Reshaping a minibinder against Immunity protein 51

The target is Immunity protein 51 of a polymorphic toxin system from Mycobacteriaceae, or possibly one domain of it.

Target sequence: MDPFFLDDEDPASVALLLSTGDLTVDAAVEAHGHTPNGDFWTGVAEYLISNYRPDLSDVFEFDPEAGTFAAYGNRDQLLALADLMRPAVTDSDAIGALISTATAAGHEFDD

At the site, the target's strands present F5, L17, A70 and Y72 alongside the polar D7, S19 and T68. Its loops add S13, G67 and many acids: E9, D10, D22, E61, D63 and E65.

Starting binder: DEEEEDEALLEMLKAKLEELESKEERYFRQYQAALKKKKEVAAADAAAGGSSDTEDDYDEIMQLMQRMYVRAHREKHKVKQRIRRLRRR

The two are predicted to dock like this:
């Protein structure tokens, strides 16, 4: 699951978390004018869903905090979300390109 | 009357929310402290040319603190939803 944490202790509401603020991509996020907090990564998730997995629209409850990205929902759908996000979370070139493309498309990050 | 009872319930839920935020913060700090210790041990082990079971012990603490954080975060999420429903009036 790296760098995500999946908690399925409650199978009716599985949790997907990402601890923010100590990722190697943080410098790239800041260089593009954003704060790599839970709100930023929620914006990344929403952009990727709308563009690549619209079948995952409105299936999650996001509850970000300054140091945490958090999504609640179905286990298999959360695993798909984690797979969708992992390149952006782990590759500074990938997140840089994503920010540039999303901004050009009019997407607003609420960081 | 019903309006006063709703205000009392709202205040109780806000107090519960503050309690859960305090728990959540403590587990997050414990996670960060264990991570810092793990990094110190890893650096010391690399300098000595080996590895140790102490690094694995900090991994176990980190996993426990993440689980406790998620439990508090999940309860906090439910309390926020209850507050939203009550405010619909």
């Amino acid at each position: 699951m790296d760098p995500f944490f999946l908690d399925d202790e409650d199978p009716a509401s599985v949790a997907l978390l990402l601890s923010t603020g100590d990722l190697t991509v943080d410098a790239a996020v800041e260089a593009h004018g954003h704060t790599p907090n839970g709100d930023f990564w929620t914006g990344v998730a929403e952009y990727l869903i709308s563009n690549y997995r619209p079948d995952l629209s409105d299936v999650f409850e996001f509850d970000p905090e300054a140091g945490t990205f958090a999504a609640y929902g179905n286990r298999d759908q959360l695993l798909a979300l984690a797979d969708l996000m992992r390149p952006a979370v782990t590759d500074s070139d990938a997140i840089g390109a994503l920010i540039s493309t999303a901004t050009a498309a009019g997407h607003e990050f609420d960081d | 009357d019903e309006e006063e009872e709703d205000e009392a319930l709202l205040e109780m839920l806000k107090a519960k929310l503050e309690e859960l935020e305090s728990k959540e913060e403590r587990y997050f700090r414990q996670y960060q402290a264990a991570l810092k210790k793990k990094k110190e041990v890893a650096a010391a082990d690399a300098a000595a040319g080996g590895s140790s079971d102490t690094e694995d012990d900090y991994d176990e603490i980190m996993q426990l603190m993440q689980r406790m954080y998620v439990r508090a975060h999940r309860e906090k999420h439910k309390v926020k939803q209850r507050i939203r429903r009550l405010r619909r009036r």

This 89-residue minibinder meets the target mainly through its second helix. Each variant is made from the best design so far, called the reference. All structures and outcomes here are computed, and none is measured.

Variant 1. Binder K76 and K80, on helix 2, form salt bridges with target E65 and D63, respectively. Relative to the starting design, would K76Q+K80Y be expected to raise or lower binding?

Prediction: Lower it sharply, most likely. The variant cannot be placed reliably on the target. Removing positive charges that face an acidic loop is a plausible cause, though the two substitutions cannot be judged separately.

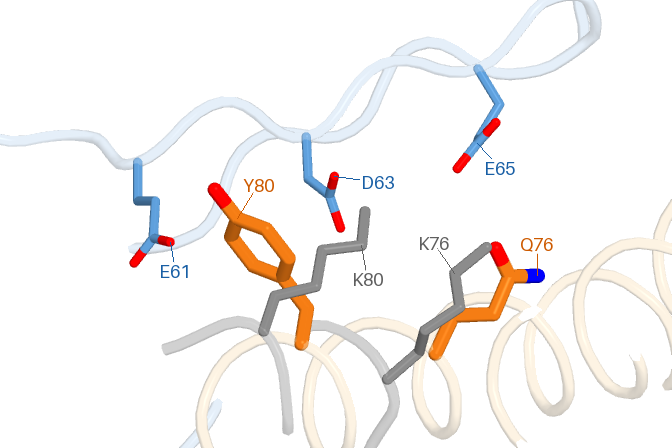
K76Q+K80Y near target E61, D63 and E65, with old side chains in gray, new ones in orange and target residues in blue. These views use one predicted model apiece and draw its polar contacts as dashes; the text goes by what most predictions agree on, which may be fewer bonds.

Variant 2. Binder E21 and K23, on helix 1, make no lasting contact with the target. What does E21R+K23E do to predicted affinity?

Prediction: Raises it, and this variant becomes the reference. Neither new side chain engages the target steadily. Elsewhere, binder K80 now packs against target D63, while binder Y69 loses its hydrogen bonds to target E65 and T68 and its packing against T68. These contacts do not readily explain the gain.

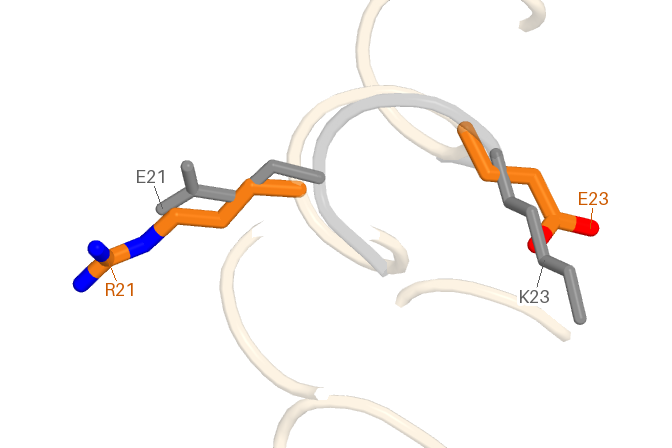
E21R+K23E, with no target residue near enough to draw.

Variant 3. On helix 2, binder Q66 grazes target F5 and S19. Binder R74 forms salt bridges with target D7 and E9, lies against D7, D10 and S13, and has a backbone hydrogen bond to Y72. How does Q66R+R74Q change modelled affinity?

Prediction: Probably lowers it greatly. R66 only brushes target P3, F5 and S19, and Q74 is left with packing and a hydrogen bond at target D7. The lost salt bridges likely matter, and a loosely engaged arginine elsewhere does not appear to compensate.

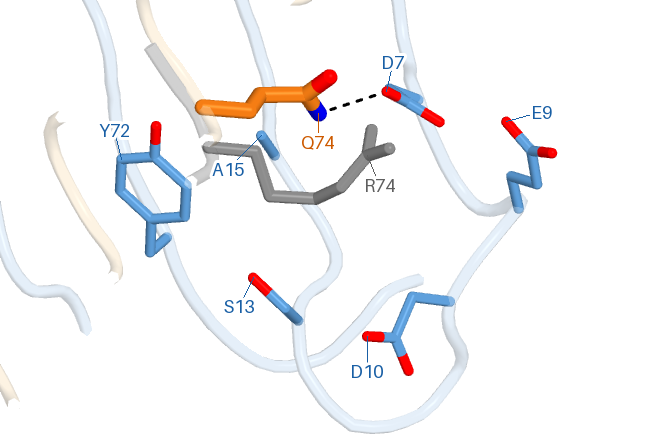
R74Q among target D7, E9, D10, S13 and Y72.

Variant 4. Binder Y31, on helix 1, rests on target S19 and hydrogen-bonds to D22. Binder H77, on helix 2, hydrogen-bonds to target E61 and D63 and packs against D63 and Y72. Does Y31L+H77I show enhanced predicted affinity over the reference?

Prediction: No, greatly diminished. No dependable bound arrangement emerges. Neither leucine nor isoleucine can donate a side-chain hydrogen bond, which may leave the target's acids without partners.

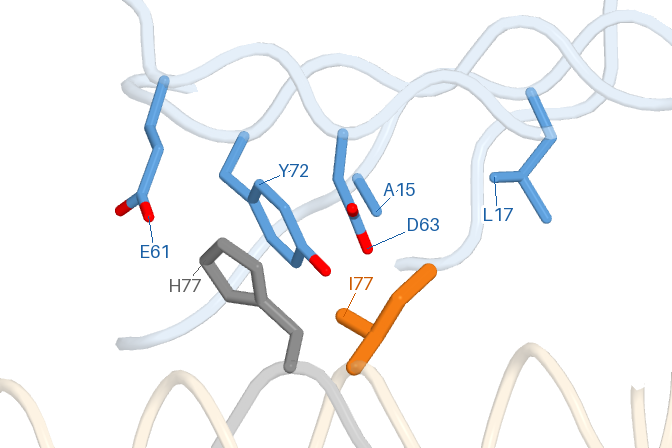
H77I near target E61, D63 and Y72.

Variant 5. On helix 2, binder V70 sits against target F5, D7 and L17, while binder R84 just reaches target E61. Is the predicted binding of V70M+R84N stronger or weaker?

Prediction: Neither; about equal, so the reference stays. M70 lies against target F5, L6 and D7, N84 has no steady partner, and binder Q32 gains a hydrogen bond to target D22. A flexible nonpolar side chain seems acceptable at 70, though gains and losses could be cancelling.

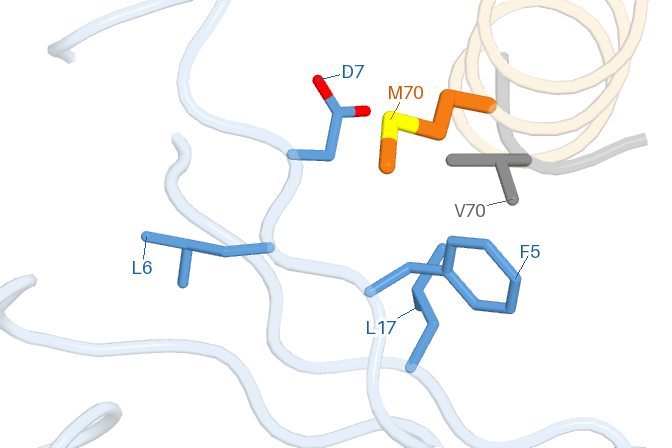
V70M beside target F5, L6, D7 and L17.

Variant 6. Binder L35, on helix 1, packs against target D22. On helix 2, V70 covers target F5, D7 and L17, and R71 grazes target E9. Would L35I+V70G+R71Y be expected to raise or lower binding?

Prediction: Lower it, most likely. I35 and Y71 make no stable contact, and G70 only skims target F5 and D7. Glycine has no side chain to pack and tends to destabilize helices, so it may contribute, but its share is not isolated.

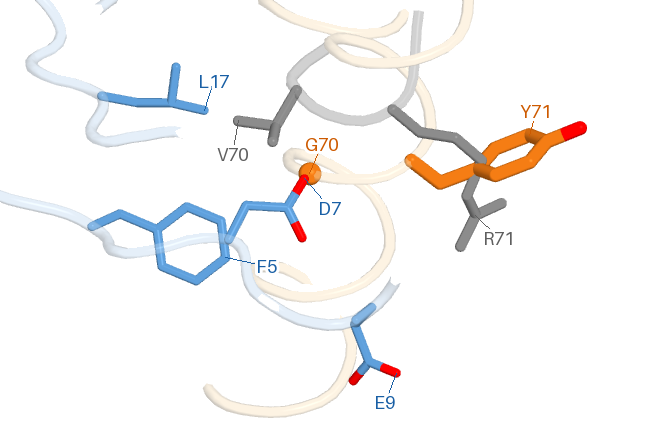
V70G+R71Y near target F5, D7, E9 and L17.

Variant 7. Binder R71 lightly touches target E9, and binder K76 forms a salt bridge with target E65. What does R71Y+K76E do to computed affinity?

Prediction: Reduces it severely. The binder finds no well-defined position on the target. Glutamate at 76 would turn attraction to target E65 into repulsion, a likely cause, although R71Y may add to the loss.

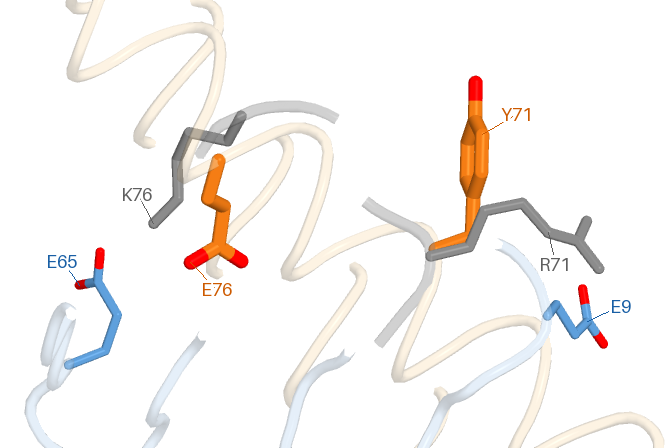
R71Y+K76E with target E9 and E65.

Variant 8. Binder E24, on helix 1, lies near the like charge of target E65. Binder V70 contacts target F5, D7 and L17, and binder R71 brushes target E9. How does E24S+V70A+R71A change modelled affinity?

Prediction: Probably raises it, and all three substitutions carry forward. S24 has no steady contact, A70 packs against target F5 and D7, and A71 still brushes target E9. Binder R67 now rests on target F5, and binder Y69 regains its hydrogen bonds to target E65 and T68. Relief of charge repulsion may help, as may small, helix-favoring alanines that let their neighbors settle.

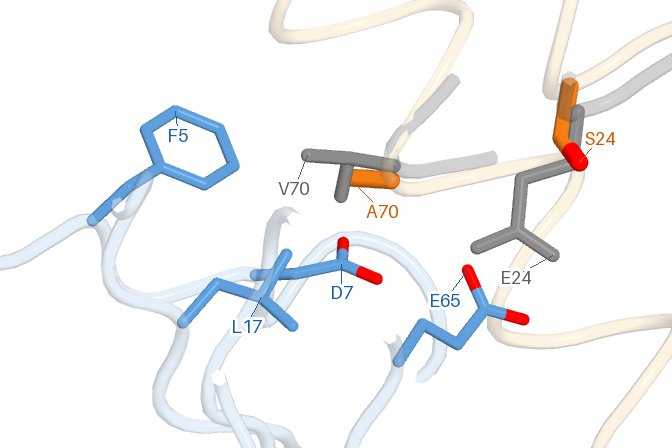
E24S+V70A with target F5, D7, L17 and E65.

Variant 9. In the new reference, binder Q66 lies on target F5, while binder K76 and R84 form salt bridges with target E65 and E61, respectively. Does Q66E+K76Q+R84A show enhanced predicted affinity?

Prediction: No, much diminished. E66 still meets target F5, but Q76 hardly reaches target E65 and A84 has no partner. The binder shifts: its F28 moves from target G67 to F5 and S19, its R21 pairs with target E65, and its L35 and R67 leave target D22 and F5. Losing positive charges while adding a negative one probably suits this acidic surface poorly.

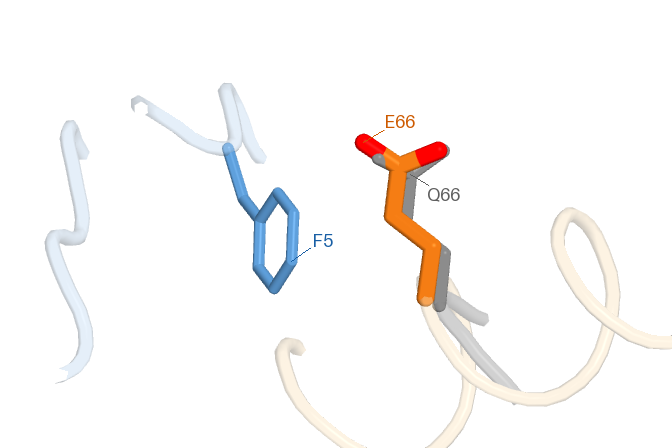
Q66E beside target F5, with the reference binder laid onto the variant's pose.

Variant 10. Binder A70 sits on target F5 and D7. Binder H77 packs against target E61, D63 and Y72 and hydrogen-bonds to D63, and binder R84 pairs with target E61. Is the expected binding of A70R+H77Q+R84Q stronger or weaker?

Prediction: Far weaker. The modelled complex is too uncertain to show new contacts. Arginine may crowd the target's strands, while the glutamines give up a packed ring and a salt bridge. Any of these could be responsible.

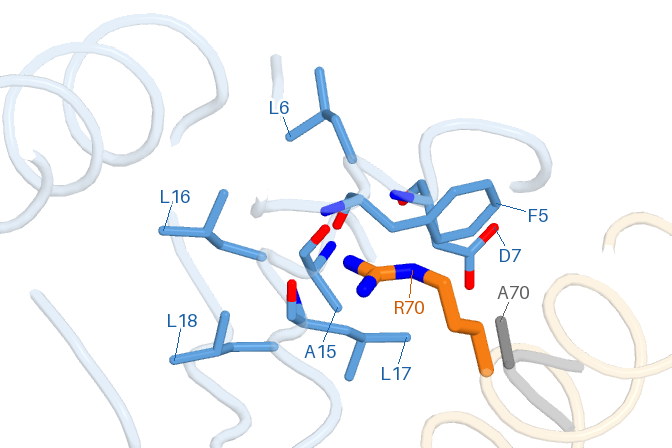
A70R near target F5, D7 and L17, with the variant laid onto the reference pose.

Variant 11. On helix 2, binder K76 pairs with target E65, and binder Q81 hydrogen-bonds to target E61. Would K76Y+Q81Y be expected to raise or lower binding?

Prediction: Lower it a great deal, most likely. Y76 merely grazes target D63 and E65, and Y81 holds no contact. Binder Y69 loses its hydrogen bond to target E65, and binder H77 its packing against target D63. Bulky neutral rings seem to be poor partners for this acidic loop.

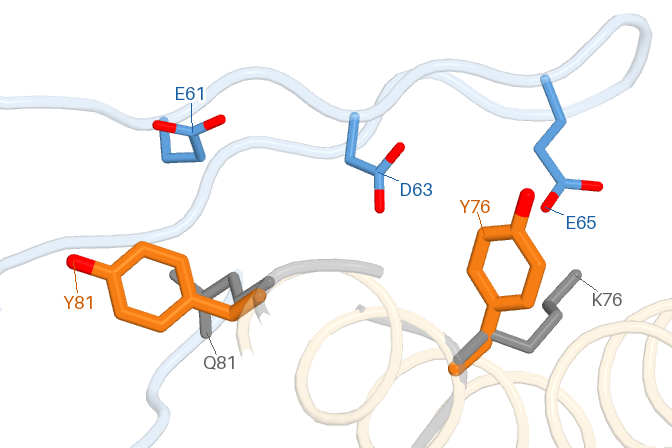
K76Y+Q81Y near target E61, D63 and E65.

Variant 12. Binder A70 touches target F5 and D7. Binder R74 forms salt bridges with target D7 and E9 and also contacts D10, S13 and Y72. A turn further along helix 2, K78 pairs with target D10. What does A70R+R74H+K78R do to predicted affinity?

Prediction: Reduces it greatly. R70 lies against target F5 and L17, H74 hydrogen-bonds to target D7 and S13 and rests on Y72, and R78 only brushes target D10 and S13. Binder Q66 and R67 both stop packing against target F5. Histidine's hydrogen bonds probably cannot replace the salt bridges, and the bulk at 70 may displace its neighbors.

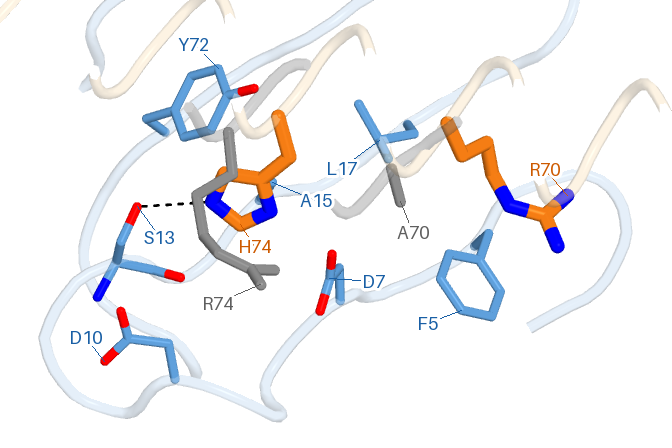
A70R+R74H among target F5, D7, D10, S13, L17 and Y72.

Variant 13. Binder Y31 now only skims target D22, and binder R67, on helix 2, lies against target F5. How does Y31V+R67K change computed affinity?

Prediction: Probably leaves it unchanged, and the reference stays. V31 has no steady contact, while K67 keeps the packing against target F5. Lysine's hydrocarbon stem can apparently stand in for arginine's here, and Y31 seems to contribute little.

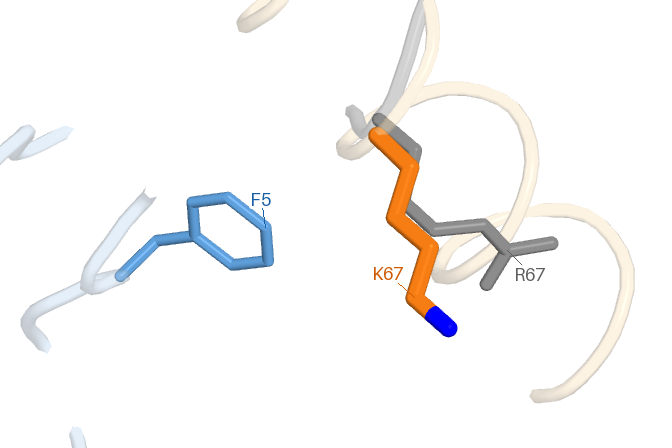
R67K beside target F5.

Variant 14. Binder Y31 grazes target D22. Binder Y69, on helix 2, hydrogen-bonds to target E65 and T68 and packs against T68. Does Y31M+Y69F show enhanced predicted affinity over the reference?

Prediction: Yes, enhanced, and it becomes the reference. F69 stays against target T68 without the hydrogen bonds, M31 lightly touches target S19, and binder L35 leaves target D22. The hydroxyl at 69 seems dispensable, perhaps because its bonds barely repay the cost of leaving water. The contacts do not show which substitution brings the gain.

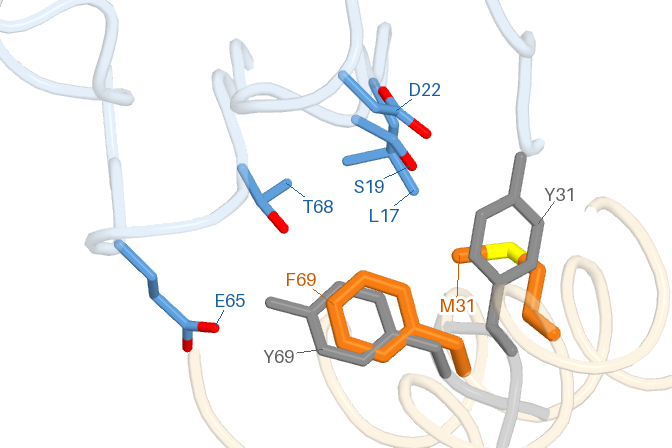
Y31M+Y69F near target L17, S19, D22, E65 and T68.

Variant 15. Binder L20 and E40, on helix 1, have no regular contact with the target. Is the modelled binding of L20Q+E40A stronger or weaker?

Prediction: Much weaker. Q20 and A40 also lack steady contacts, so direct interactions do not explain the loss. Binder R21 now pairs with target E65, and binder E25 hydrogen-bonds to the backbone of target G67, which binder F28 leaves. One possibility is that replacing leucine disturbs how the binder's helices pack together.

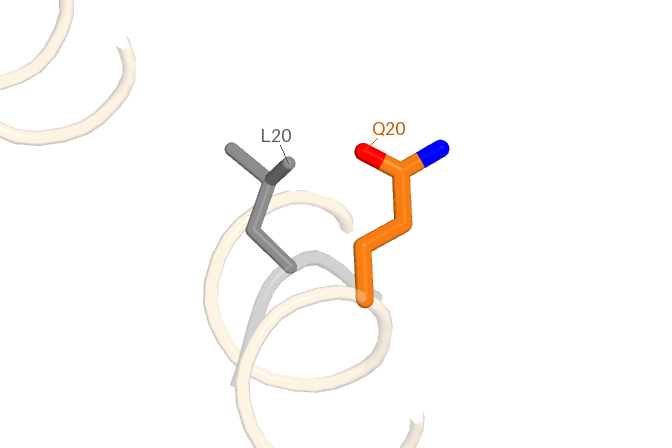
L20Q, with the reference binder laid onto the variant's pose and no target residue near enough to draw.

Variant 16. Binder R67 rests on target F5, and binder F69 on target T68. Relative to the reference, would R67K+F69W be expected to raise or lower binding?

Prediction: Lower it, most likely. W69 spreads over target L17, S19 and T68 and hydrogen-bonds to T68, and binder K80 gains a salt bridge with target E65. However, K67 only grazes target F5, binder F28 and H73 lose packing against target G67 and E65, and binder R74 loses its backbone hydrogen bond to target Y72. Since R67K appears tolerated in variant 13, the larger ring is the likelier cause, making contacts at its neighbors' expense.

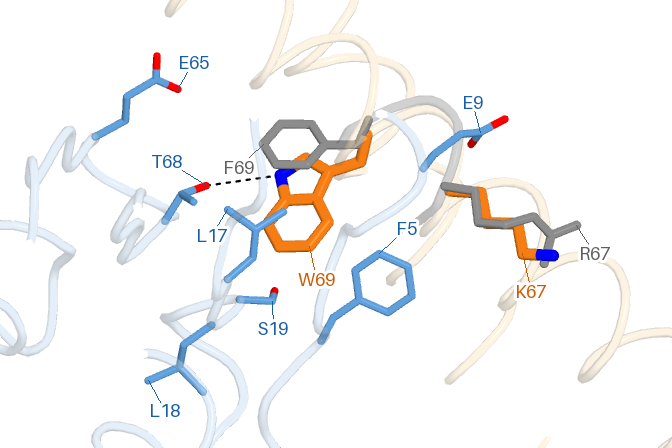
R67K+F69W near target F5, L17, S19, E65 and T68.

The best design overall is variant 14, predicted to be far better than the start. It carries E21R+K23E+E24S+Y31M+Y69F+V70A+R71A.

Final binder: DEEEEDEALLEMLKAKLEELRSESERYFRQMQAALKKKKEVAAADAAAGGSSDTEDDYDEIMQLMQRMFAAAHREKHKVKQRIRRLRRR

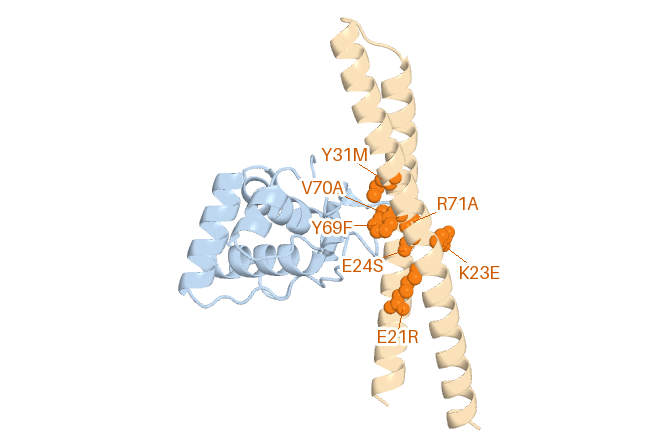
The final complex, with the target in pale blue, the binder in pale orange and side chains that differ from the start as orange spheres.

The predictions favor a helix that meets the target's acids with positive charges and hydrogen-bond donors. Binder R74 pairs with target D7 and E9, and binder K76, K78, K80 and R84 with target E65, D10, D63 and E61, respectively. Binder H73 and H77 fit against target D63 and Y72, and binder Q81 hydrogen-bonds to target E61. Every variant replacing binder R74, K76 or H77 fares far worse, though always with other substitutions present.

Over the target's strands, the predictions favor moderate bulk: alanine at binder position 70, with valine or methionine apparently tolerated, phenylalanine at 69, and long side chains at 66 and 67 to lie on target F5. They argue against glycine or arginine at binder position 70, tryptophan at 69, and acids at 24 or 76 near target E65. They also suggest care with binder L20 and E40, since residues that do not touch the target may still hold the interface in shape.